# Fitting a minibinder to a Mycena Y3-like protein

An exposed strand is an awkward surface to bind. Its backbone offers hydrogen bonds, but water supplies these just as readily, so a binder must also fit the side chains around it. Here those are a mixture of small polar groups, charges and scattered hydrophobic residues, flanked by loops. The target is a glycan binding protein Y3-like domain-containing protein from Mycena.

Target sequence: MITFRGLLSTVVLSMFISPSLGQSVNLSCATGLSGDCSDLITGFCQSIQGVTIGQLNTVSQCFNRVNGTKCDLTAWNQNTAVAPPETACETALRTVSALCPSGGEASVAGTTFQFFIDPNAGACGLPPGT

Starting binder, 80 residues: QQKLKRKIMKKHKKIKKKLQKKMQKQNPKKNQKYVYELEDSFVDDDGDEYEIKATLKAYVDENGQVYDIFQMFVKKKPKQ

Predicted structure:
């Protein structure tokens, strides 16, 4: 009796057809103050990944910089309550930071979130350098 | 959808700035948390009313690093 060893090769090929999608990013650059907030992206995205954000709700973090400016990072959920995917947060904000010297906003197709990263004048809720 | 986004993000920026200014009047101390809250509302272009509850929390860590966390909750009111 002949055994069908060749059928196992089909299973291996199936493992190669699940590549990461090239997600489209909808980007809008802001104008104004230039600054680099990219070092804050991972910390922000990790801090919100387990936090369910309700429909229409925002979560934002502000970080003072040493030069009298600040960085504002924001997530806004357009739809049903869900935690923002960490990878979508990273992809959106790193795309903005790479292409937009003054920050801006972006979304990743397949998520309900809009993410914002902005260098701004002024201070967060407490004075800088205290 | 774009119009609603614009109104929500306008409120987000305005309320956050207002609460950040209130926090800036504090004399910050290391390992302290400061909390401010505010309620607001708006009406969209279709006449739907929305309630807003917002919270600003600020933290000074043991190295003197300052950051704040702002949350804005938006809820559509039922029509009468």
């Amino acid at each position: 009796m002949i055994t069908f060893r060749g059928l196992l090769s089909t299973v291996v090929l199936s493992m190669f057809i699940s590549p990461s999608l090239g997600q489209s990013v909808n980007l809008s650059c802001a104008t104004g103050l230039s600054g680099d907030c990219s070092d804050l992206i991972t910390g922000f995205c990790q801090s919100i990944q387990g936090v369910t954000i309700g429909q229409l709700n925002t979560v934002s973090q502000c970080f003072n910089r040493v030069n009298g400016t600040k960085c504002d990072l924001t997530a806004w959920n357009q739809n049903t309550a869900v935690a923002p995917p960490e990878t979508a947060c990273e992809t959106a904000l790193r795309t903005v930071s790479a292409l937009c010297p003054s920050g801006g906003e972006a979304s990743v197709a397949g998520t309900t979130f809009q993410f914002f990263i902005d260098p701004n004048a002024g201070a967060c809720g407490l004075p800088p350098g205290t | 959808q774009q119009k609603l986004k614009r109104k929500i993000m306008k409120k987000h920026k305005k309320i956050k700035k207002k609460l950040q200014k209130k926090m800036q009047k504090q004399n910050p101390k290391k390992n302290q948390k400061y909390v401010y809250e505010l309620e607001d509302s708006f009406v969209d272009d279709d006449g739907d009313e929305y309630e807003i509850k917002a919270t600003l929390k600020a933290y000074v860590d043991e190295n003197g690093q300052v950051y704040d966390i702002f949350q804005m909750f938006v809820k559509k009111k039922p029509k009468q």

All structures and binding effects described here come from calculation, not experiment.

The binder's third strand pairs with target Thr58, Ser60 and Cys62, while its first helix runs from target Trp76 to the loop around Gly125. Each design mutates the template, meaning the best binder so far, and is compared with it.

## Design 1: phenylalanine 70 to arginine

Binder Phe70 pairs its backbone with target Ser60 and rests against that residue. The predicted outcome is a steep decline in binding. Arginine keeps the backbone bond and forms a salt bridge with target Asp72, but sits near the positive target Lys70. Repulsion and the missing ring probably outweigh the new bridge.

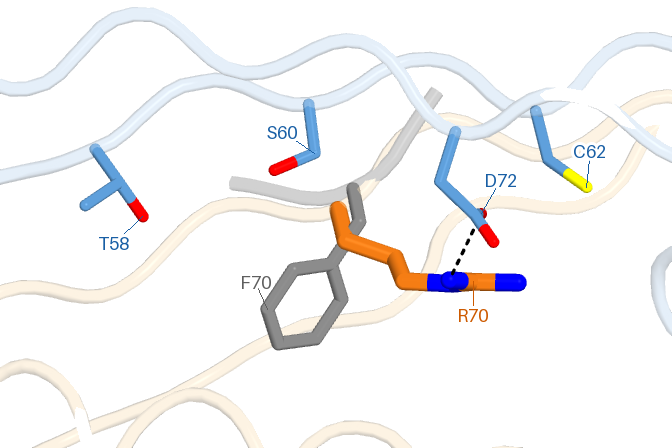
Phenylalanine 70 to arginine (old side chain gray, new orange), with target Thr58, Ser60, Cys62 and Asp72 in blue. Each close-up shows one of several predicted models, with close polar atoms joined by dashes; only those that persist from model to model count as bonds in the text.

## Design 2: histidine 12 to alanine, methionine 23 to leucine, glutamine 24 to lysine, valine 66 to methionine

Binder His12 hydrogen-bonds to target Thr58, while Met23, Gln24 and Val66 meet the target's Ala123–Leu126 loop. This binder is predicted to bind far more weakly. Met66 gains contacts, but Ala12 falls short of the target and Lys24 lacks glutamine's bonds to the loop backbone. Those polar losses may be responsible, though no mutation is isolated.

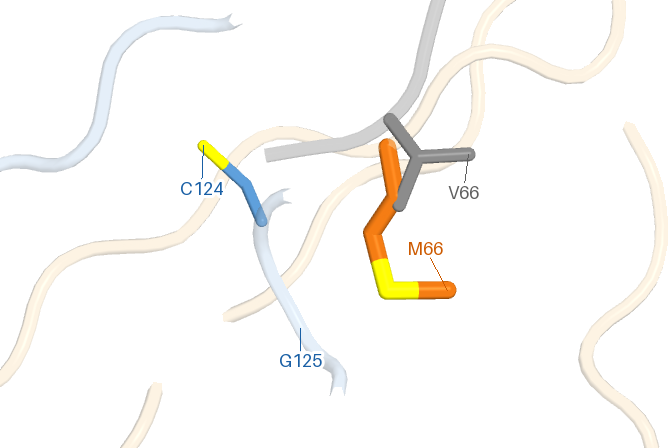
Valine 66 to methionine beside target Cys124 and Gly125, with the old binder laid onto the new pose.

## Design 3: methionine 72 to leucine

Binder Met72 meets target Thr58 through a backbone hydrogen bond. The variant is modelled as a better binder and becomes the template. Leucine adds another backbone bond and packs against Thr58, so its compact branch may settle the strand in this setting.

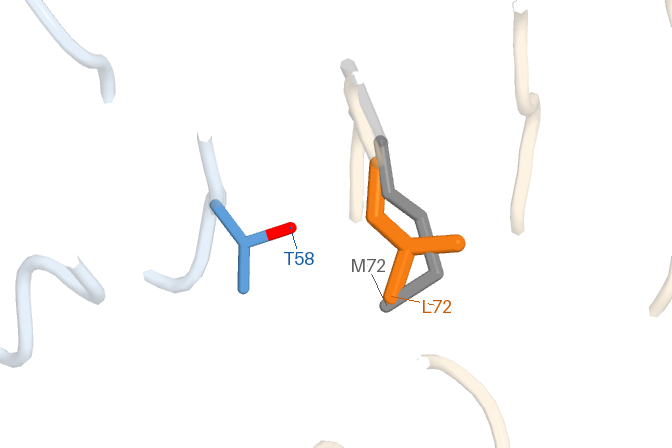
Methionine 72 to leucine beside target Thr58.

## Design 4: lysine 5 to asparagine

Binder Lys5 lies against target Trp76 and forms a salt bridge with target Glu105. The calculation estimates that binding is greatly diminished. Asparagine still touches Trp76, but the bridge disappears and binder Leu4 loses target Leu56. A short polar side chain probably covers this patch poorly.

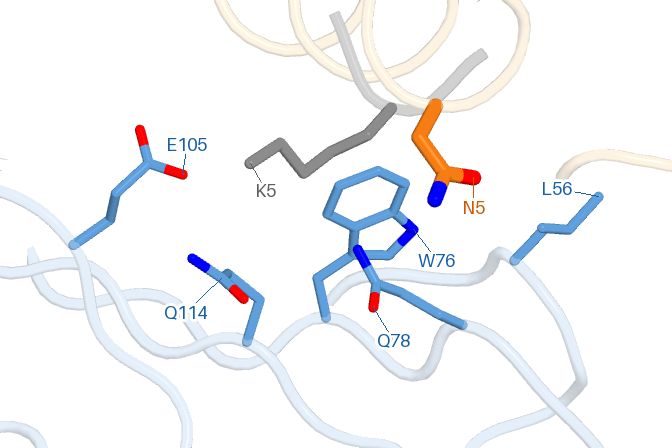
Lysine 5 to asparagine, with target Leu56, Trp76, Gln78, Glu105 and Gln114.

## Design 5: valine 60 to isoleucine

Binder Val60 only grazes target Leu126. The mutation is expected to leave affinity about the same, so the template stands. Isoleucine does reach Leu126, but several binder residues already surround it, and another may add little.

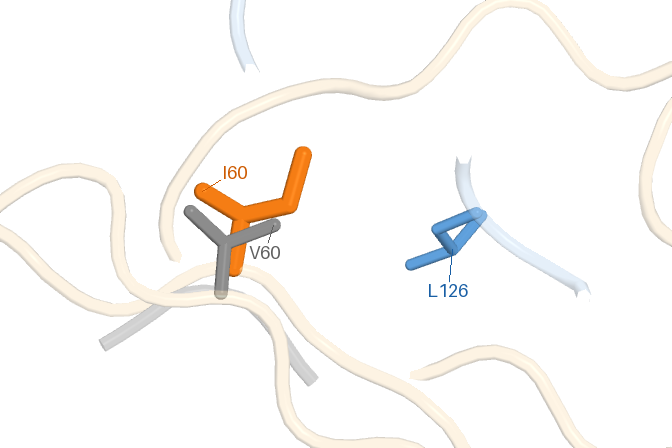
Valine 60 to isoleucine beside target Leu126.

## Design 6: phenylalanine 70 to alanine

In this template, binder Phe70's steady contact is its backbone bond to target Ser60. The predicted result is a large decline. That bond survives, although binder Lys16 loses its own to Ser60. Since both alanine and arginine fare badly, the ring may support the surrounding interface more than its direct contacts suggest.

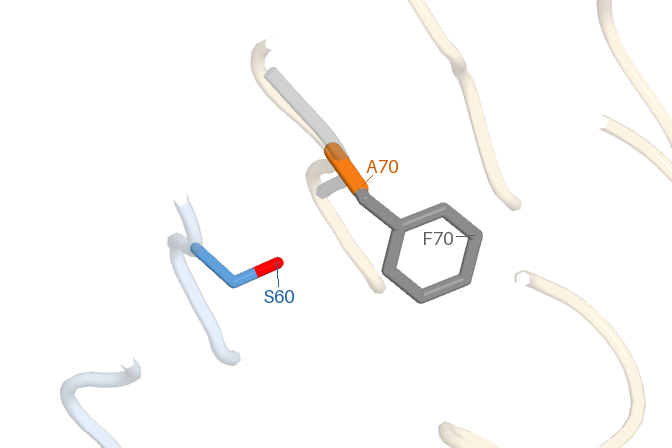
Phenylalanine 70 to alanine beside target Ser60.

## Design 7: histidine 12 to threonine, glutamine 24 to serine, tyrosine 50 to phenylalanine, phenylalanine 73 to histidine

These binder residues touch, in order, target Thr58, the Ala123–Gly125 loop, Leu56 and Asn57. Computed binding is far weaker than the template's. Phe50 keeps its contact and His73 gains a hydrogen bond, but Thr12 hardly reaches Thr58 and Ser24 loses the bonds to Ala123 and Cys124. Shortening those two side chains is a plausible cause.

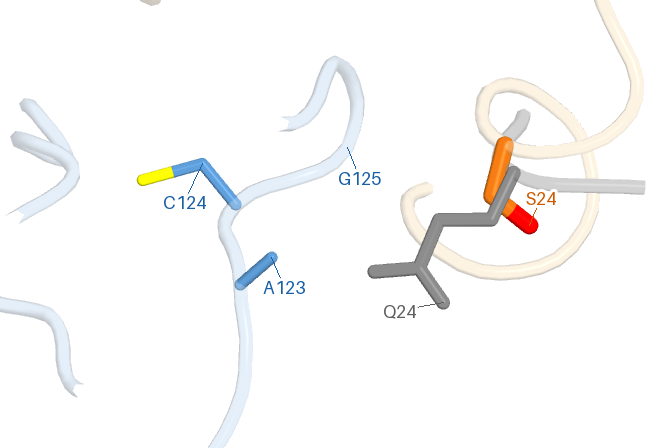
Glutamine 24 to serine, with target Ala123, Cys124 and Gly125.

## Design 8: methionine 9 to leucine, tyrosine 67 to phenylalanine, aspartate 68 to alanine, isoleucine 69 to valine

Binder Met9 touches target Trp76 and Phe116, Tyr67 touches target Phe63, and Ile69 touches target Gln61. Binder Asp68 hydrogen-bonds to the backbone of target Gly125. The variant is predicted to bind much worse. The three conservative replacements keep their partners, whereas alanine cannot make the Gly125 bond, which makes it the leading suspect.

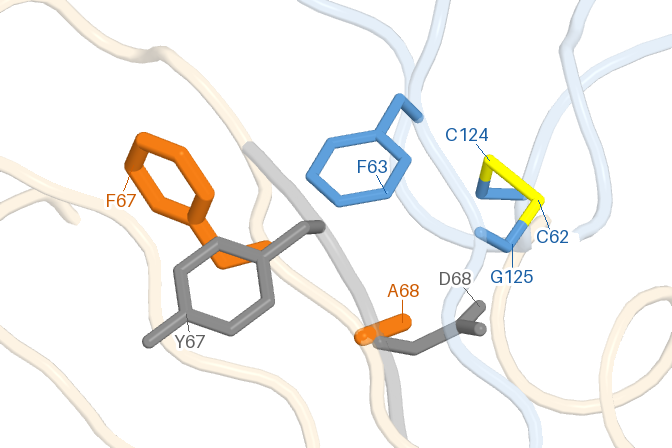
Aspartate 68 to alanine and tyrosine 67 to phenylalanine, with target Cys62, Phe63, Cys124 and Gly125.

## Design 9: isoleucine 8 to glycine, histidine 12 to asparagine, lysine 16 to histidine, glutamine 24 to glutamate

These binder helix residues contact, in order, target Leu56 and Trp76, Thr58, Ser60 and Asp72, and the Ala123–Gly125 loop. Estimated binding drops sharply. No reliable bound arrangement emerges, so new contacts cannot be read. Glycine removes a hydrophobic side chain and tends to destabilize helices, but any of the four could contribute.

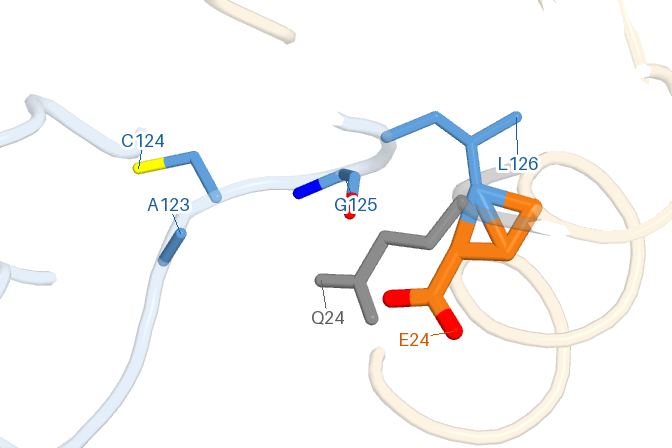
Glutamine 24 to glutamate, with target Ala123, Cys124, Gly125 and Leu126.

## Design 10: leucine 4 to asparagine, tyrosine 59 to phenylalanine, phenylalanine 70 to glutamine, leucine 72 to asparagine

Binder Leu4 rests on target Leu56, Tyr59 brushes target Leu126, and Phe70 and Leu72 pair with the target strand. Affinity is expected to fall greatly. The binder shifts: Gln70 and Asn72 lose that pairing and meet target Val59 and Asn57 instead, while Asn4 makes no lasting contact. Turning three hydrophobic residues polar probably unseats the interface.

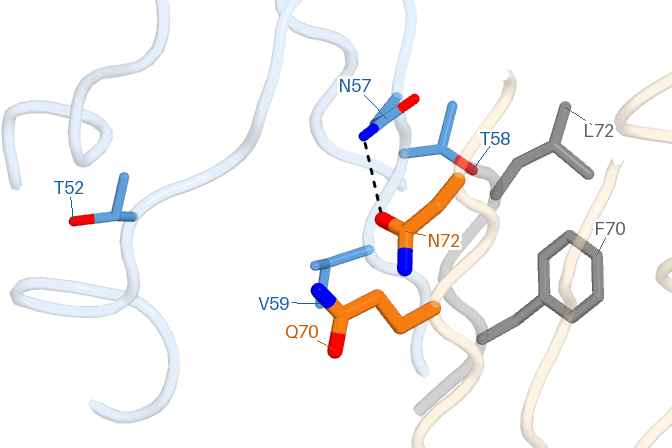
Phenylalanine 70 to glutamine and leucine 72 to asparagine near target Thr52, Asn57, Thr58 and Val59, with the old binder laid onto the new pose.

## Design 11: lysine 5 to methionine, aspartate 68 to glutamate, glutamine 71 to phenylalanine, phenylalanine 73 to aspartate

Binder Lys5 meets target Trp76 and Glu105, Asp68 bonds to target Cys62 and Gly125, Gln71 skims target Thr58 and Val59, and Phe73 lies on target Asn57. The predicted outcome is an improvement, and this design becomes the template.

Met5 packs against target Trp76 and Gln114, while binder Arg6 takes over the Glu105 salt bridge. Glu68 keeps both bonds and adds packing on target Cys62 and Cys124. Phe71 covers Val59, and Asp73 hydrogen-bonds to Asn57. Binder Leu72 loses its extra Thr58 contacts, and binder Met9 leaves Trp76. Better packing overall may explain the gain, but the credit cannot be divided.

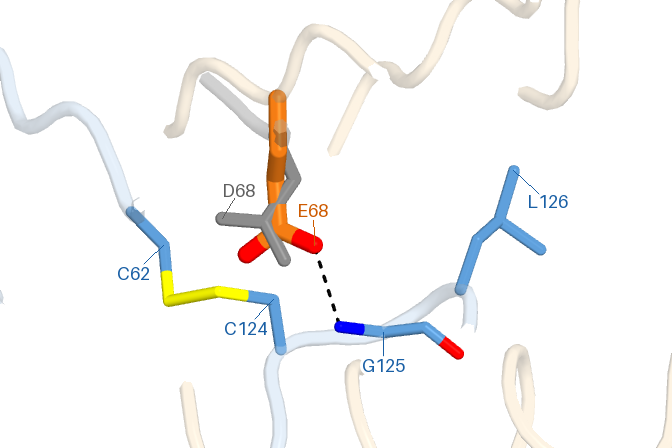
Aspartate 68 to glutamate, with target Cys62, Cys124, Gly125 and Leu126.

## Design 12: glutamine 1 to valine, glutamine 24 to arginine, isoleucine 69 to leucine, phenylalanine 71 to leucine

Binder Gln1 is marginal to the interface, Gln24 bonds to the target loop, and Ile69 and Phe71 both cover target Val59. This binder is predicted to bind more weakly. Leu71 still reaches Val59, but Leu69 largely withdraws and Arg24 touches Gly125 without the hydrogen bonds. Either loss could matter.

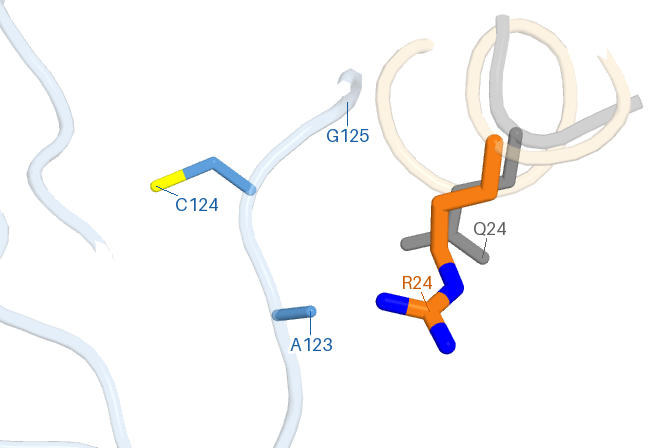
Glutamine 24 to arginine, with target Ala123, Cys124 and Gly125.

## Design 13: leucine 4 to lysine, phenylalanine 71 to methionine, aspartate 73 to glycine, valine 74 to alanine

Binder Leu4 and Val74 enclose target Leu56, Phe71 covers target Val59, and Asp73 bonds to target Asn57. The variant is modelled as a far poorer binder, with no dependable placement on the target. Uncovering Leu56 and loosening the strand with glycine are both possible causes.

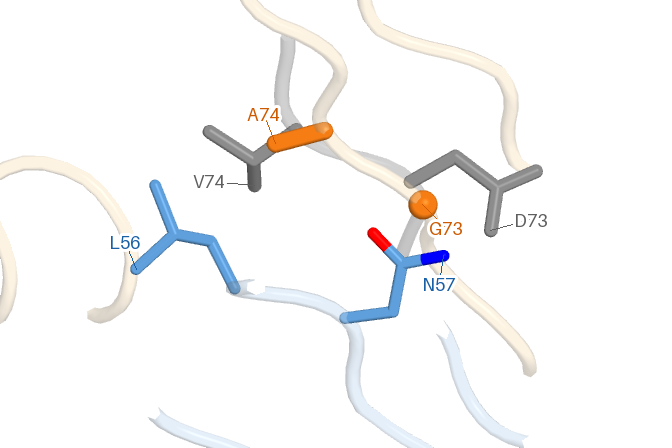
Valine 74 to alanine and aspartate 73 to glycine, with target Leu56 and Asn57.

## Design 14: histidine 12 to glutamate

Binder His12 packs against and hydrogen-bonds to target Thr58. Estimated binding hardly changes, and the template is retained. Glutamate keeps the packing and bonds to target Ser60 instead, apparently an even exchange.

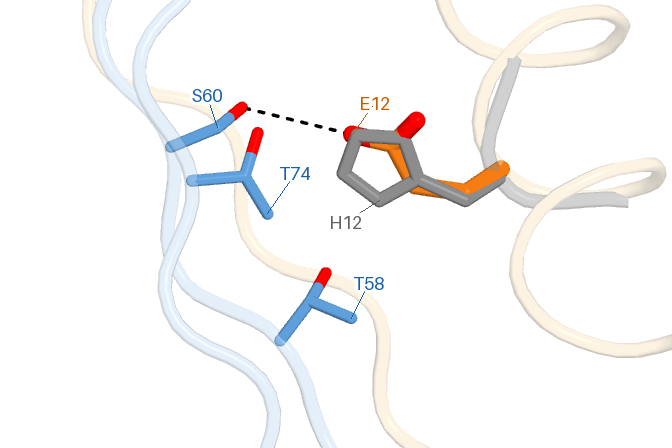
Histidine 12 to glutamate, with target Thr58, Ser60 and Thr74.

## Design 15: aspartate 73 to threonine

Binder Asp73 touches and hydrogen-bonds to target Asn57. Affinity is expected to stay about level, so aspartate remains. Threonine keeps only the packing, suggesting that this hydrogen bond contributes little.

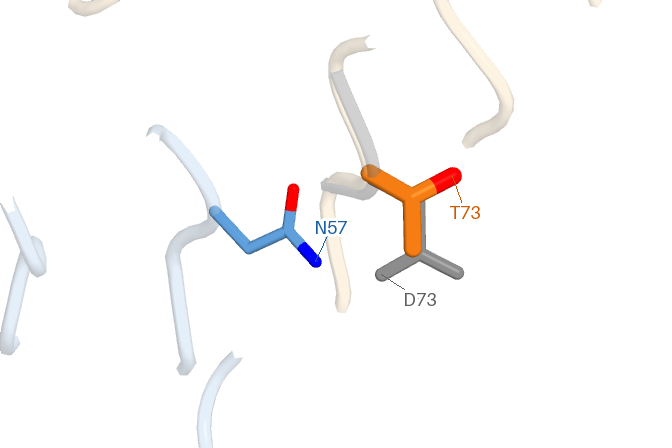
Aspartate 73 to threonine beside target Asn57.

## Design 16: lysine 16 to arginine

Binder Lys16 bonds to target Ser60 and forms a salt bridge with target Asp72. The predicted outcome is essentially no change, and lysine stays. Arginine gives up Ser60 and approaches target Lys70, but keeps the bridge and packs against Asp72, which may compensate.

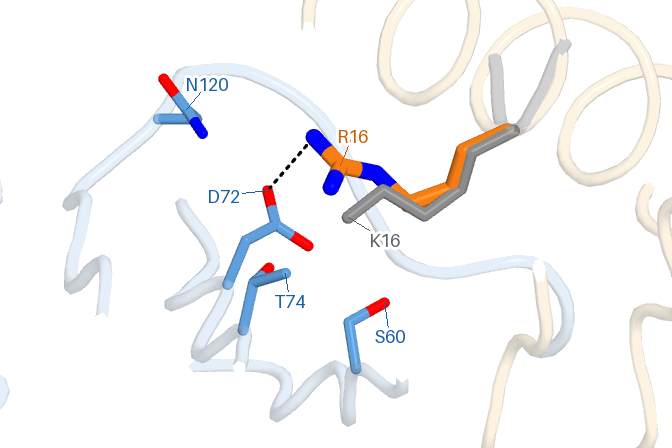
Lysine 16 to arginine, with target Ser60, Asp72, Thr74 and Asn120.

## Design 17: leucine 72 to methionine

Binder Leu72 now meets target Thr58 only through its backbone. This reversal is predicted to bind about as strongly as the template, which is kept. Methionine preserves the bond. Leucine's earlier advantage apparently depended on the contacts lost in design 11.

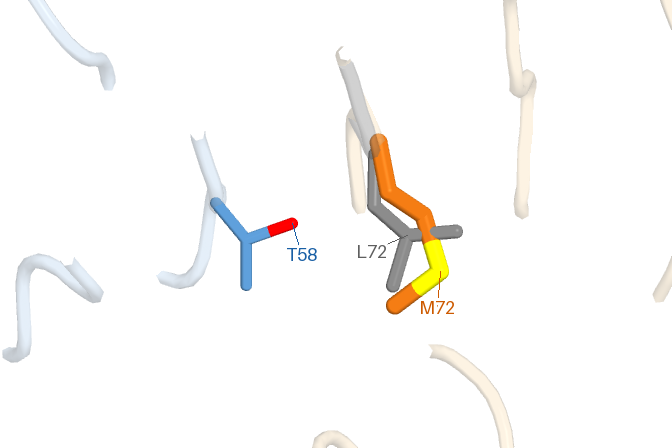
Leucine 72 to methionine beside target Thr58.

## What the target asks of a binder

The best binder is design 11, which carries Leu72 from design 3 along with Met5, Glu68, Phe71 and Asp73. It is predicted to bind far better than the starting design, with a confidently modelled interface.

Final sequence: QQKLMRKIMKKHKKIKKKLQKKMQKQNPKKNQKYVYELEDSFVDDDGDEYEIKATLKAYVDENGQVYEIFFLDVKKKPKQ

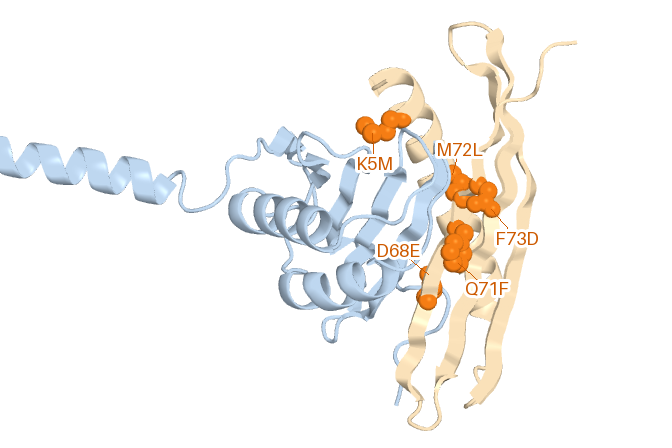
The final complex, with the target pale blue, the binder pale orange and side chains that differ from the start as orange spheres.

The predictions favor a binder strand paired to the target through positions 68, 70 and 72. Phenylalanine at 70 is the clearest side-chain preference, while leucine or methionine serves at 72. Along the helix, they favor a long side chain at 5 against target Trp76, histidine or glutamate at 12, and lysine or arginine at 16 facing target Asp72. Position 73 accepts aspartate or threonine.

Other preferences rest on combined mutations and are less certain. These are hydrophobic binder residues at 4, 8 and 74 around target Leu56 and at 69 and 71 over target Val59, with glutamine at 24 and an acidic residue at 68 to hold the target's loop backbone.

The predictions disfavor removing the ring at 70, placing asparagine at 5, and combinations that shorten these contacting side chains, make the hydrophobic ones polar, or put glycine in the helix or strand.